# Side-chain edits in a minibinder against a *Sphingomonas* WG repeat-containing protein

The target is a WG repeat-containing protein from *Sphingomonas*, possibly a single domain of it.

Target sequence: MHPIALILALAGFGQDAYPLDCIYTSRAEKEIVVARNCAARTGDGGIRLDPTRFRDLTFSTKTGMAEVDVRGWYYVRRDGVSAPVMAFDNSPDEFHNDRARSPRDGKIGYVNRRLALAIPARFDGAFPFEHGRAVVCFGCTSESDGEHSFYAGGSWTCIDIRGRETRPRIEAAPGKVGATDCSRRAKP

Its site combines nonpolar side chains on strands with charged residues and neighbouring loops. The binder is a largely helical chain of 65 residues.

Starting design: MPSRYRYTREDRERAEELRARAFAAHAAGRPSRRDSREYLRLVMRMPRDSPEFQSAFDDLVDLLA

Predicted complex (target, then binder):
Amino acid sequence: MHPIALILALAGFGQDAYPLDCIYTSRAEKEIVVARNCAARTGDGGIRLDPTRFRDLTFSTKTGMAEVDVRGWYYVRRDGVSAPVMAFDNSPDEFHNDRARSPRDGKIGYVNRRLALAIPARFDGAFPFEHGRAVVCFGCTSESDGEHSFYAGGSWTCIDIRGRETRPRIEAAPGKVGATDCSRRAKP
Amino acid sequence: MPSRYRYTREDRERAEELRARAFAAHAAGRPSRRDSREYLRLVMRMPRDSPEFQSAFDDLVDLLA
Repeated sequence: MHPIALILALAGFGQDAYPLDCIYTSRAEKEIVVARNCAARTGDGGIRLDPTRFRDLTFSTKTGMAEVDVRGWYYVRRDGVSAPVMAFDNSPDEFHNDRARSPRDGKIGYVNRRLALAIPARFDGAFPFEHGRAVVCFGCTSESDGEHSFYAGGSWTCIDIRGRETRPRIEAAPGKVGATDCSRRAKP
Repeated sequence: MPSRYRYTREDRERAEELRARAFAAHAAGRPSRRDSREYLRLVMRMPRDSPEFQSAFDDLVDLLA
């Protein structure tokens, strides 16, 4: 009975249902609050919030979503669906062309406004969409000169909103940003 | 053109000062909600992928949770 008892004990060990702390804008307090035992990660890359904390979220009238910091940004829908998003400066990545950058397992993909993974996470570097195109890189590394973060090296291209490559890949020199122009109006 | 310097050297120095004051008050048994919340406001301006933010997250939990 040890295997069955061990399995039941491991399942019961998850009784601390919300082991992660969070920072969010409280609807009741009308200010940013810091909460222990607020969240748990789910297997789909999202989070599950303690119901008391979930009811205290501030949902944007523009997006219909709340922003929760669980050592990284998450958007949360009113029905509890959530997704991780990249940061843009100190804020969660915004939606452009119905796409926001979403990190998964060390790669970057894109979620839509319903928080579905619309472009699978396969890029090492990714930029926000603009005019239906986004710059992405493979085998690039995130680097910093102490004040700015950038992607360097690797193979660079453009993708459309379905994640299809629309330009030939161009190699960047080590340590250098790639020179890829996704503009539809690029000169001959 | 977006500003690359939202979180300035001055902000960092101010945050370090507030952190020190907040923890000193906490250790003295007289926590300063004002200093802790001002520290929170500065931390929320940090770039999220910086090592400074990750350490500050732990500090905020200790001070305000």

All structures are modelled, and the binding outcomes are predictions drawn from them rather than measurements. Each candidate is made from, and compared with, the best design so far, called the reference. Edits always refer to binder residues.

## 1. Pro47Arg/Phe57Ile

Following Pro47Arg/Phe57Ile, the binder is predicted to bind far less tightly than the starting design. Phe57, in its third helix, lies against target Asp21, Cys22, Ile23, Asp69 and Arg71, whereas isoleucine reaches only Ile23. In the preceding loop, Arg47 adds hydrogen bonds to target Ser149 and the Glu147 backbone, apparently too little to offset the missing ring.

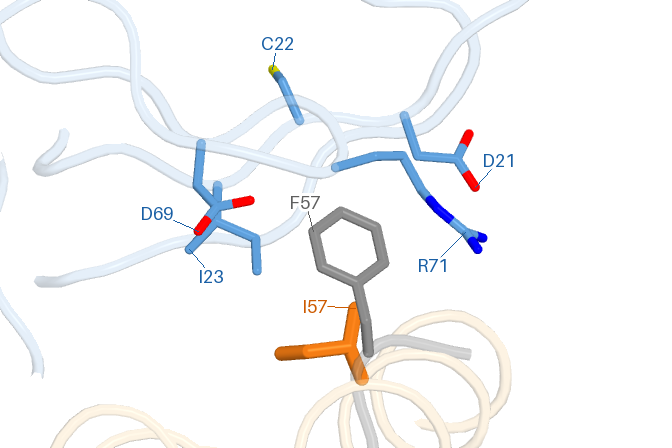
Phe57Ile, with the old side chain gray, the new one orange, and target Asp21, Cys22, Ile23, Asp69 and Arg71 blue. Dashes in these pictures mark polar contacts in a single prediction; the description keeps to bonds found in a majority of the models.

## 2. Leu40Ile/Phe57Leu

Introduced into the binder, Leu40Ile/Phe57Leu gives a predicted affinity that is severely compromised. Ile40, in the second helix, keeps target Ile32 and adds Val34, but Leu57 retains only target Ile23 and Arg71. Hydrophobicity alone seems a poor substitute for a broad, flat ring.

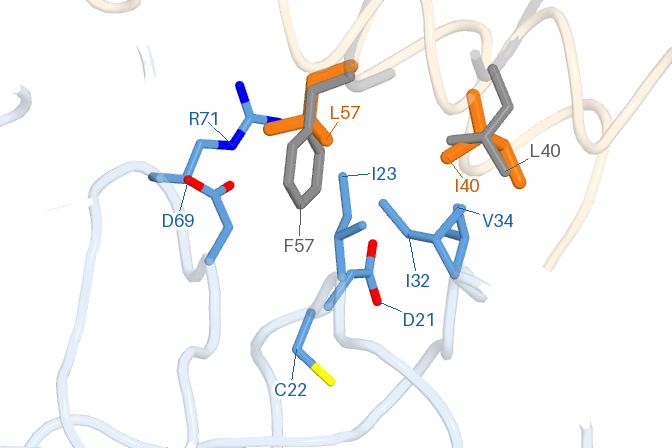
Leu40Ile/Phe57Leu among target residues including Ile23, Ile32, Val34 and Arg71.

## 3. Ser50Thr/Pro51Gln

Upon Ser50Thr/Pro51Gln, the complex is predicted to form more readily, and this candidate becomes the reference. Neither position, where a loop enters the third helix, holds a steady target contact before or after. Binder Met1 gains packing with target Phe88 and His148, while binder Met44 and Arg48 lose some of theirs. The contacts do not clearly explain the gain.

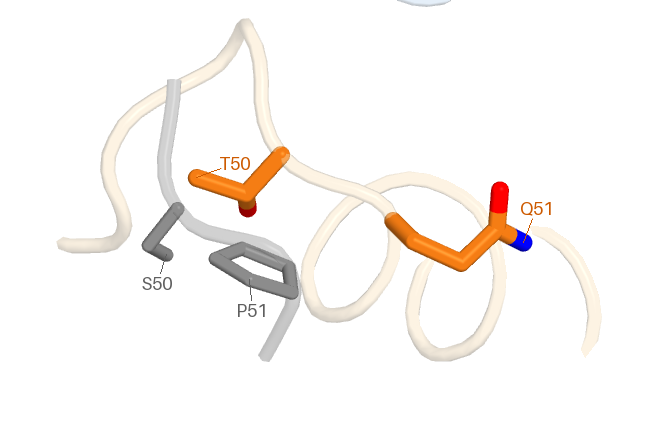
Ser50Thr/Pro51Gln, with no target residue near enough to draw.

## 4. Ser3Gly/Arg4Tyr

With Ser3Gly/Arg4Tyr, the binder is expected to bind about as tightly as the reference, which stands. Its N-terminal loop loses a hydrogen bond to target Ala87 and trades a salt bridge with Asp89 for packing. Backbone hydrogen bonds to target Ser149 and Asp89 survive, perhaps explaining the tolerance.

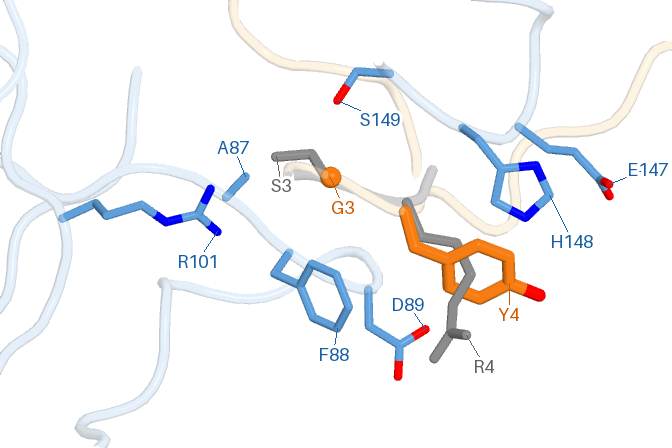
Ser3Gly/Arg4Tyr near target Ala87, Phe88, Asp89, His148 and Ser149.

## 5. Arg48Lys/Phe57Asp

Arg48Lys/Phe57Asp gives a greatly reduced computed affinity. Asp57 gives up the ring's packing and places a negative charge near target Asp69, a likely source of repulsion. Lys48, in the loop between the second and third helices, still touches target Trp73 but loses arginine's salt bridge to Asp69. Both edits may contribute.

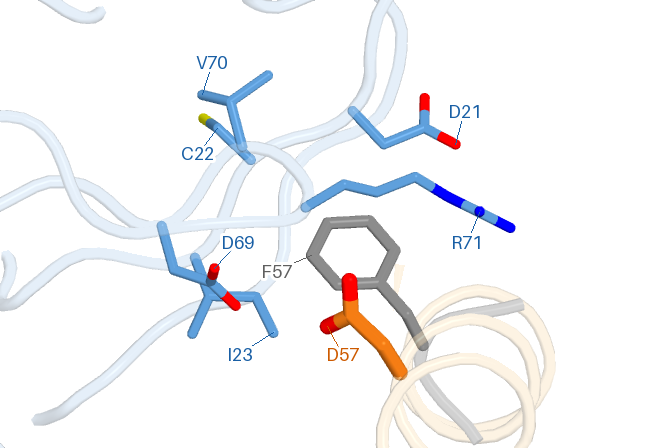
Phe57Asp beside target Asp21, Ile23, Asp69 and Arg71.

## 6. Arg6Tyr/Phe57Ile

After Arg6Tyr/Phe57Ile, the modelled complex forms far less readily. Tyr6 preserves a backbone hydrogen bond to target Asn90 and gains packing and a hydrogen bond with Glu147, although binder Ser3 releases target Ser149. Ile57 again meets only target Ile23, and this recurrence with a different partner edit implicates the lost ring.

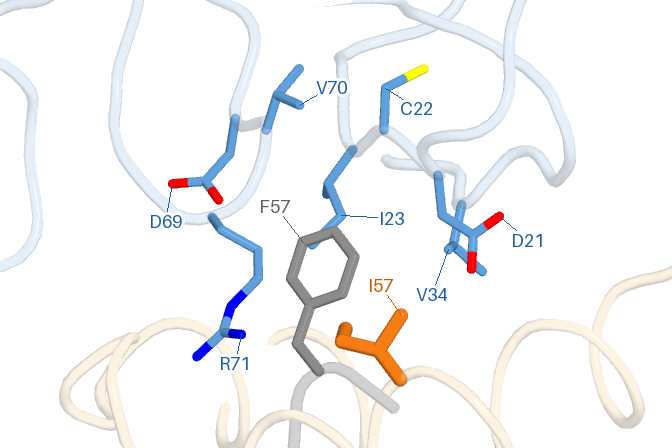
Phe57Ile facing target Cys22, Ile23, Asp69 and Arg71.

## 7. Arg48Lys/Phe53Leu

Following Arg48Lys/Phe53Leu, the binder is predicted to bind less tightly. Lys48 makes a backbone hydrogen bond with target Asp89 but loses both the Asp69 salt bridge and the Trp73 packing. In the third helix, position 53 moves from target Arg71 to Gly72 and Trp73. Leucine's nonpolar contacts may not replace the charge pair, although neither edit is isolated.

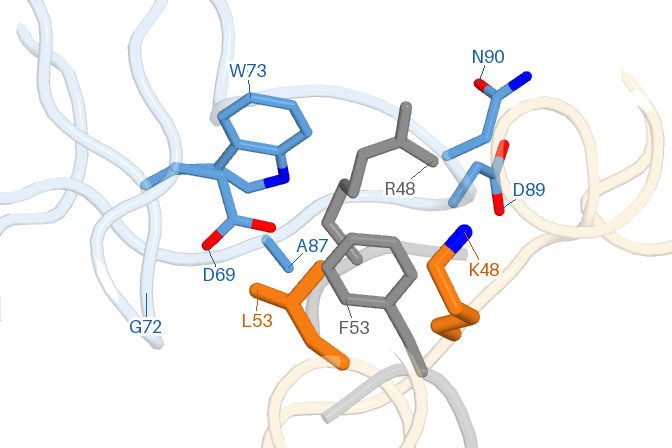
Arg48Lys/Phe53Leu near target Asp69, Gly72, Trp73 and Asp89, with the old binder laid onto the new pose.

## 8. Arg4Lys/Tyr5Gly

Introducing Arg4Lys/Tyr5Gly leaves predicted affinity roughly conserved and the reference unchanged. Lys4 abandons arginine's contacts with target Phe88, Asp89 and His148, while Gly5 exchanges contacts with target Glu147 for a backbone hydrogen bond to Asn90. These N-terminal side chains appear to contribute less than their contacts suggest.

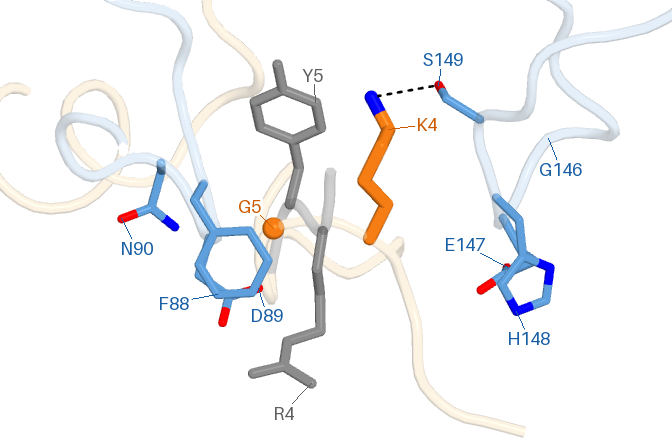
Arg4Lys/Tyr5Gly beside target Phe88, Asp89, Asn90, Glu147 and His148.

## 9. Arg45Ile/Leu60Ser

Upon Arg45Ile/Leu60Ser, the complex is expected to form less readily. Ile45, in the second helix, rests on target Asn90, which arginine only grazes. Leu60, in the third, lightly touches target Ile23 and Val34, and serine only brushes Val34. A small polar residue may cover this nonpolar patch poorly or weaken the helix, but such modest contact changes leave the cause uncertain.

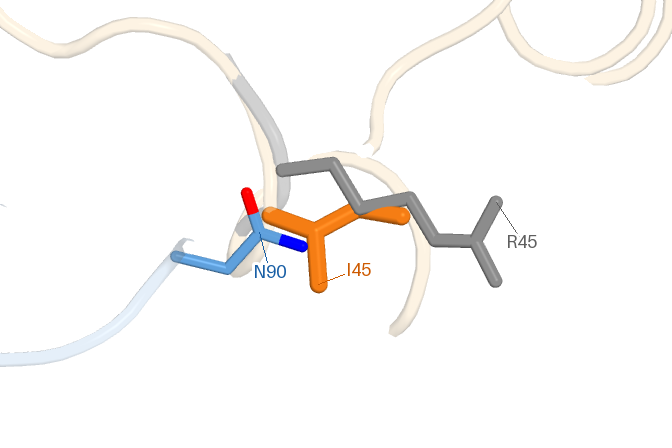
Arg45Ile next to target Asn90.

## 10. Pro2Leu/Leu60Pro

With Pro2Leu/Leu60Pro, the binder is predicted to bind far less tightly. In the reference, binder Pro2 nestles against target Phe127, Ser149, Phe150 and Tyr151. The candidate cannot be placed reliably, so its contacts are unknown. Proline lacks the amide hydrogen that a helix needs and may disrupt the third helix, though Pro2Leu could also matter.

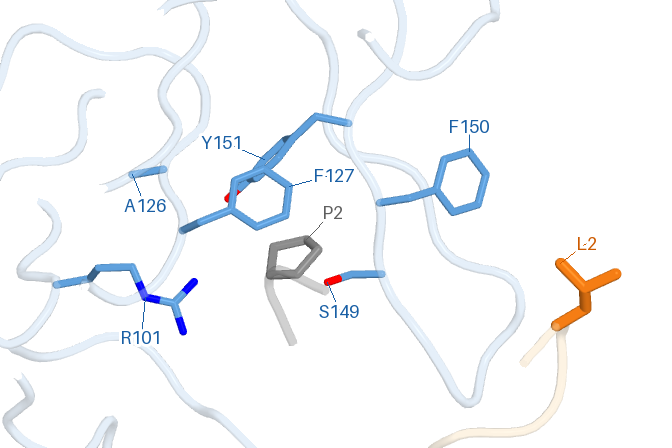
Pro2Leu near target Phe127, Ser149, Phe150 and Tyr151, with the variant laid onto the earlier design's pose.

## 11. Arg45Lys/Asp62Glu

Arg45Lys/Asp62Glu gives an essentially conserved computed affinity and is not carried forward. Both edits preserve charge. Lys45 stays at the margin of target Asn90, and the longer Glu62, in the third helix, loses the salt bridge to target Arg36, suggesting that this pairing is dispensable.

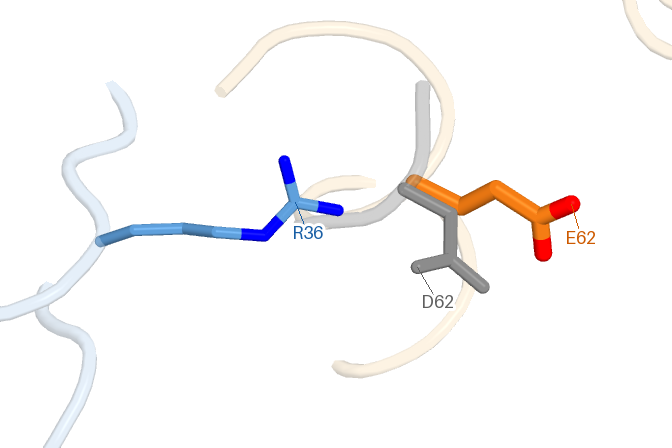
Asp62Glu next to target Arg36.

## 12. Phe53Tyr/Ala65Gly

After Phe53Tyr/Ala65Gly, the modelled complex forms more readily, making this candidate the reference. Whereas Phe53 leans on target Arg71, Tyr53 packs against target Asp69 and hydrogen-bonds to it, as suits a hydroxyl beside a carboxylate. The terminal Gly65 largely withdraws from target Val34 and Arg36, and binder Tyr5 gains a hydrogen bond to target Ser144. Tyr53 is a plausible source of the gain, but the edits are not tested separately.

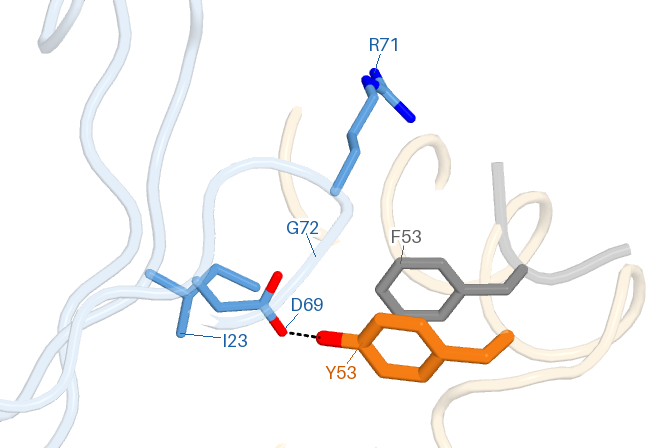
Phe53Tyr among target Ile23, Asp69, Arg71 and Gly72.

## 13. Arg45Leu/Arg48Lys

Following Arg45Leu/Arg48Lys, the binder is expected to bind far less tightly than the new reference. Leu45 settles against target Asn90. Lys48 keeps the salt bridge to target Asp69 and the Trp73 contact and adds Gly72, but loses Ala87, Asp89 and Asn90. The binder's N-terminal loop also sheds contacts. Charge alone may therefore not reproduce what arginine's broad guanidinium group provides.

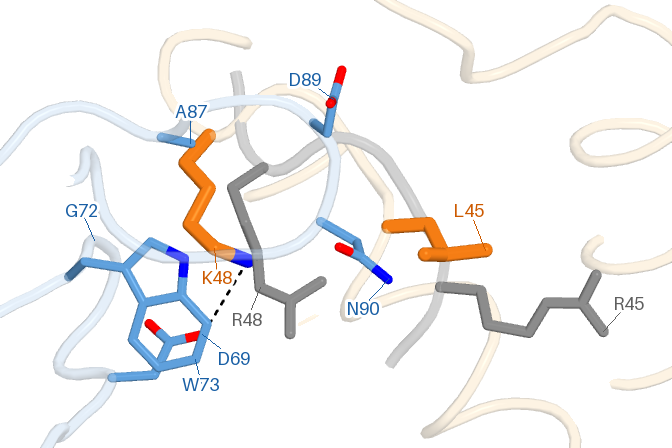
Arg45Leu/Arg48Lys near target Asp69, Trp73, Ala87, Asp89 and Asn90.

## 14. Gln54Thr/Phe57Leu

Introduced into the binder, Gln54Thr/Phe57Leu sharply compromises predicted affinity. Thr54, in the third helix, turns a faint contact with target Arg71 into a hydrogen bond, but Leu57 touches only target Ile23 and the binder shifts on the site. This is consistent with the ring helping to seat the helix.

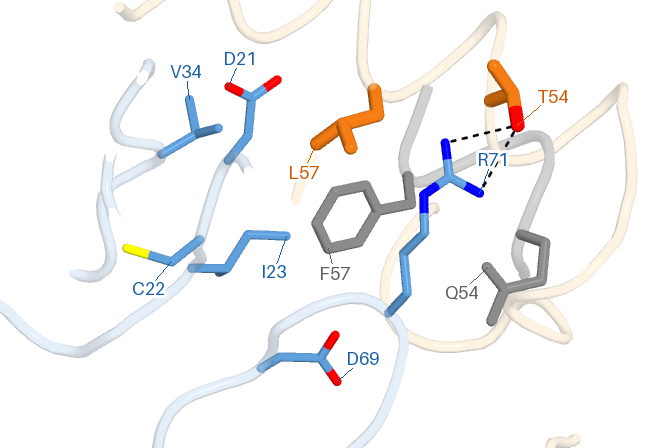
Gln54Thr/Phe57Leu facing target Asp21, Ile23, Asp69 and Arg71.

## 15. Tyr5Ile/Leu40Lys

Upon Tyr5Ile/Leu40Lys, the complex is predicted to form about as readily, and the reference stands. Ile5 gives up target Ser144 and the stretch from Gly146 to Ser149 for a backbone hydrogen bond to Asn90. Lys40 replaces packing against target Ile32 with a hydrogen bond to its backbone. Both positions seem to accept alternative contacts.

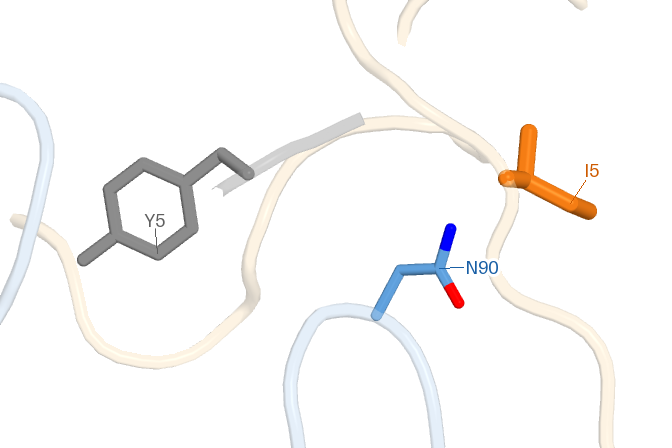
Tyr5Ile near target Asn90, with the old binder laid onto the new pose.

## What the target asks of a binder

The best design overall is candidate 12, which carries Ser50Thr/Pro51Gln/Phe53Tyr/Ala65Gly. It is predicted to bind better than the starting design, and its interface is modelled with confidence.

Final design: MPSRYRYTREDRERAEELRARAFAAHAAGRPSRRDSREYLRLVMRMPRDTQEYQSAFDDLVDLLG

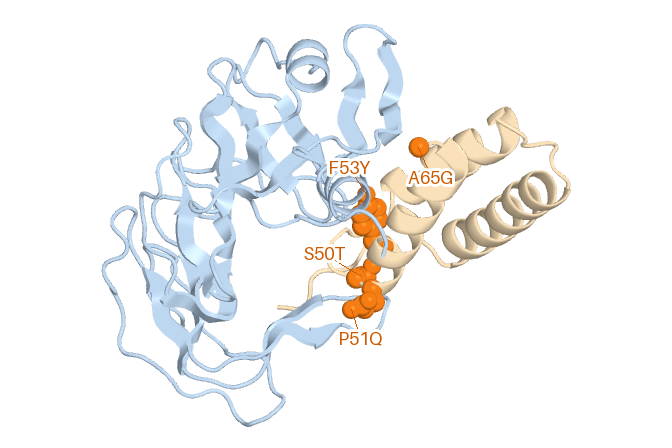
The final complex, with the target pale blue, the binder pale orange, and side chains that differ from the start as orange spheres.

The predictions favor an interface centred on target Ile23, Asp69, Arg71 and Trp73. On the binder, this means a broad phenylalanine ring at 57 and an arginine at 48 that pairs with target Asp69 while lying against Trp73. They also favor a hydrogen-bonding tyrosine at 53 together with Gly65, and Thr50 together with Gln51. Around this centre, binder Met44, Val61 and Leu64 cover nonpolar strand residues, Arg33 and Arg37 pair with target Glu31, and binder Asp58 pairs with target Arg71, although no edit tests these contacts.

Binder positions 3 to 5, 40 and 62 appear more permissive. The predictions disfavor aliphatic or acidic residues at 57, lysine at 48, and serine or proline at 60, and possibly aliphatic residues at 45. Because all edits come in pairs, the firmest preferences are those that recur with different partners: phenylalanine at 57 and arginine at 48.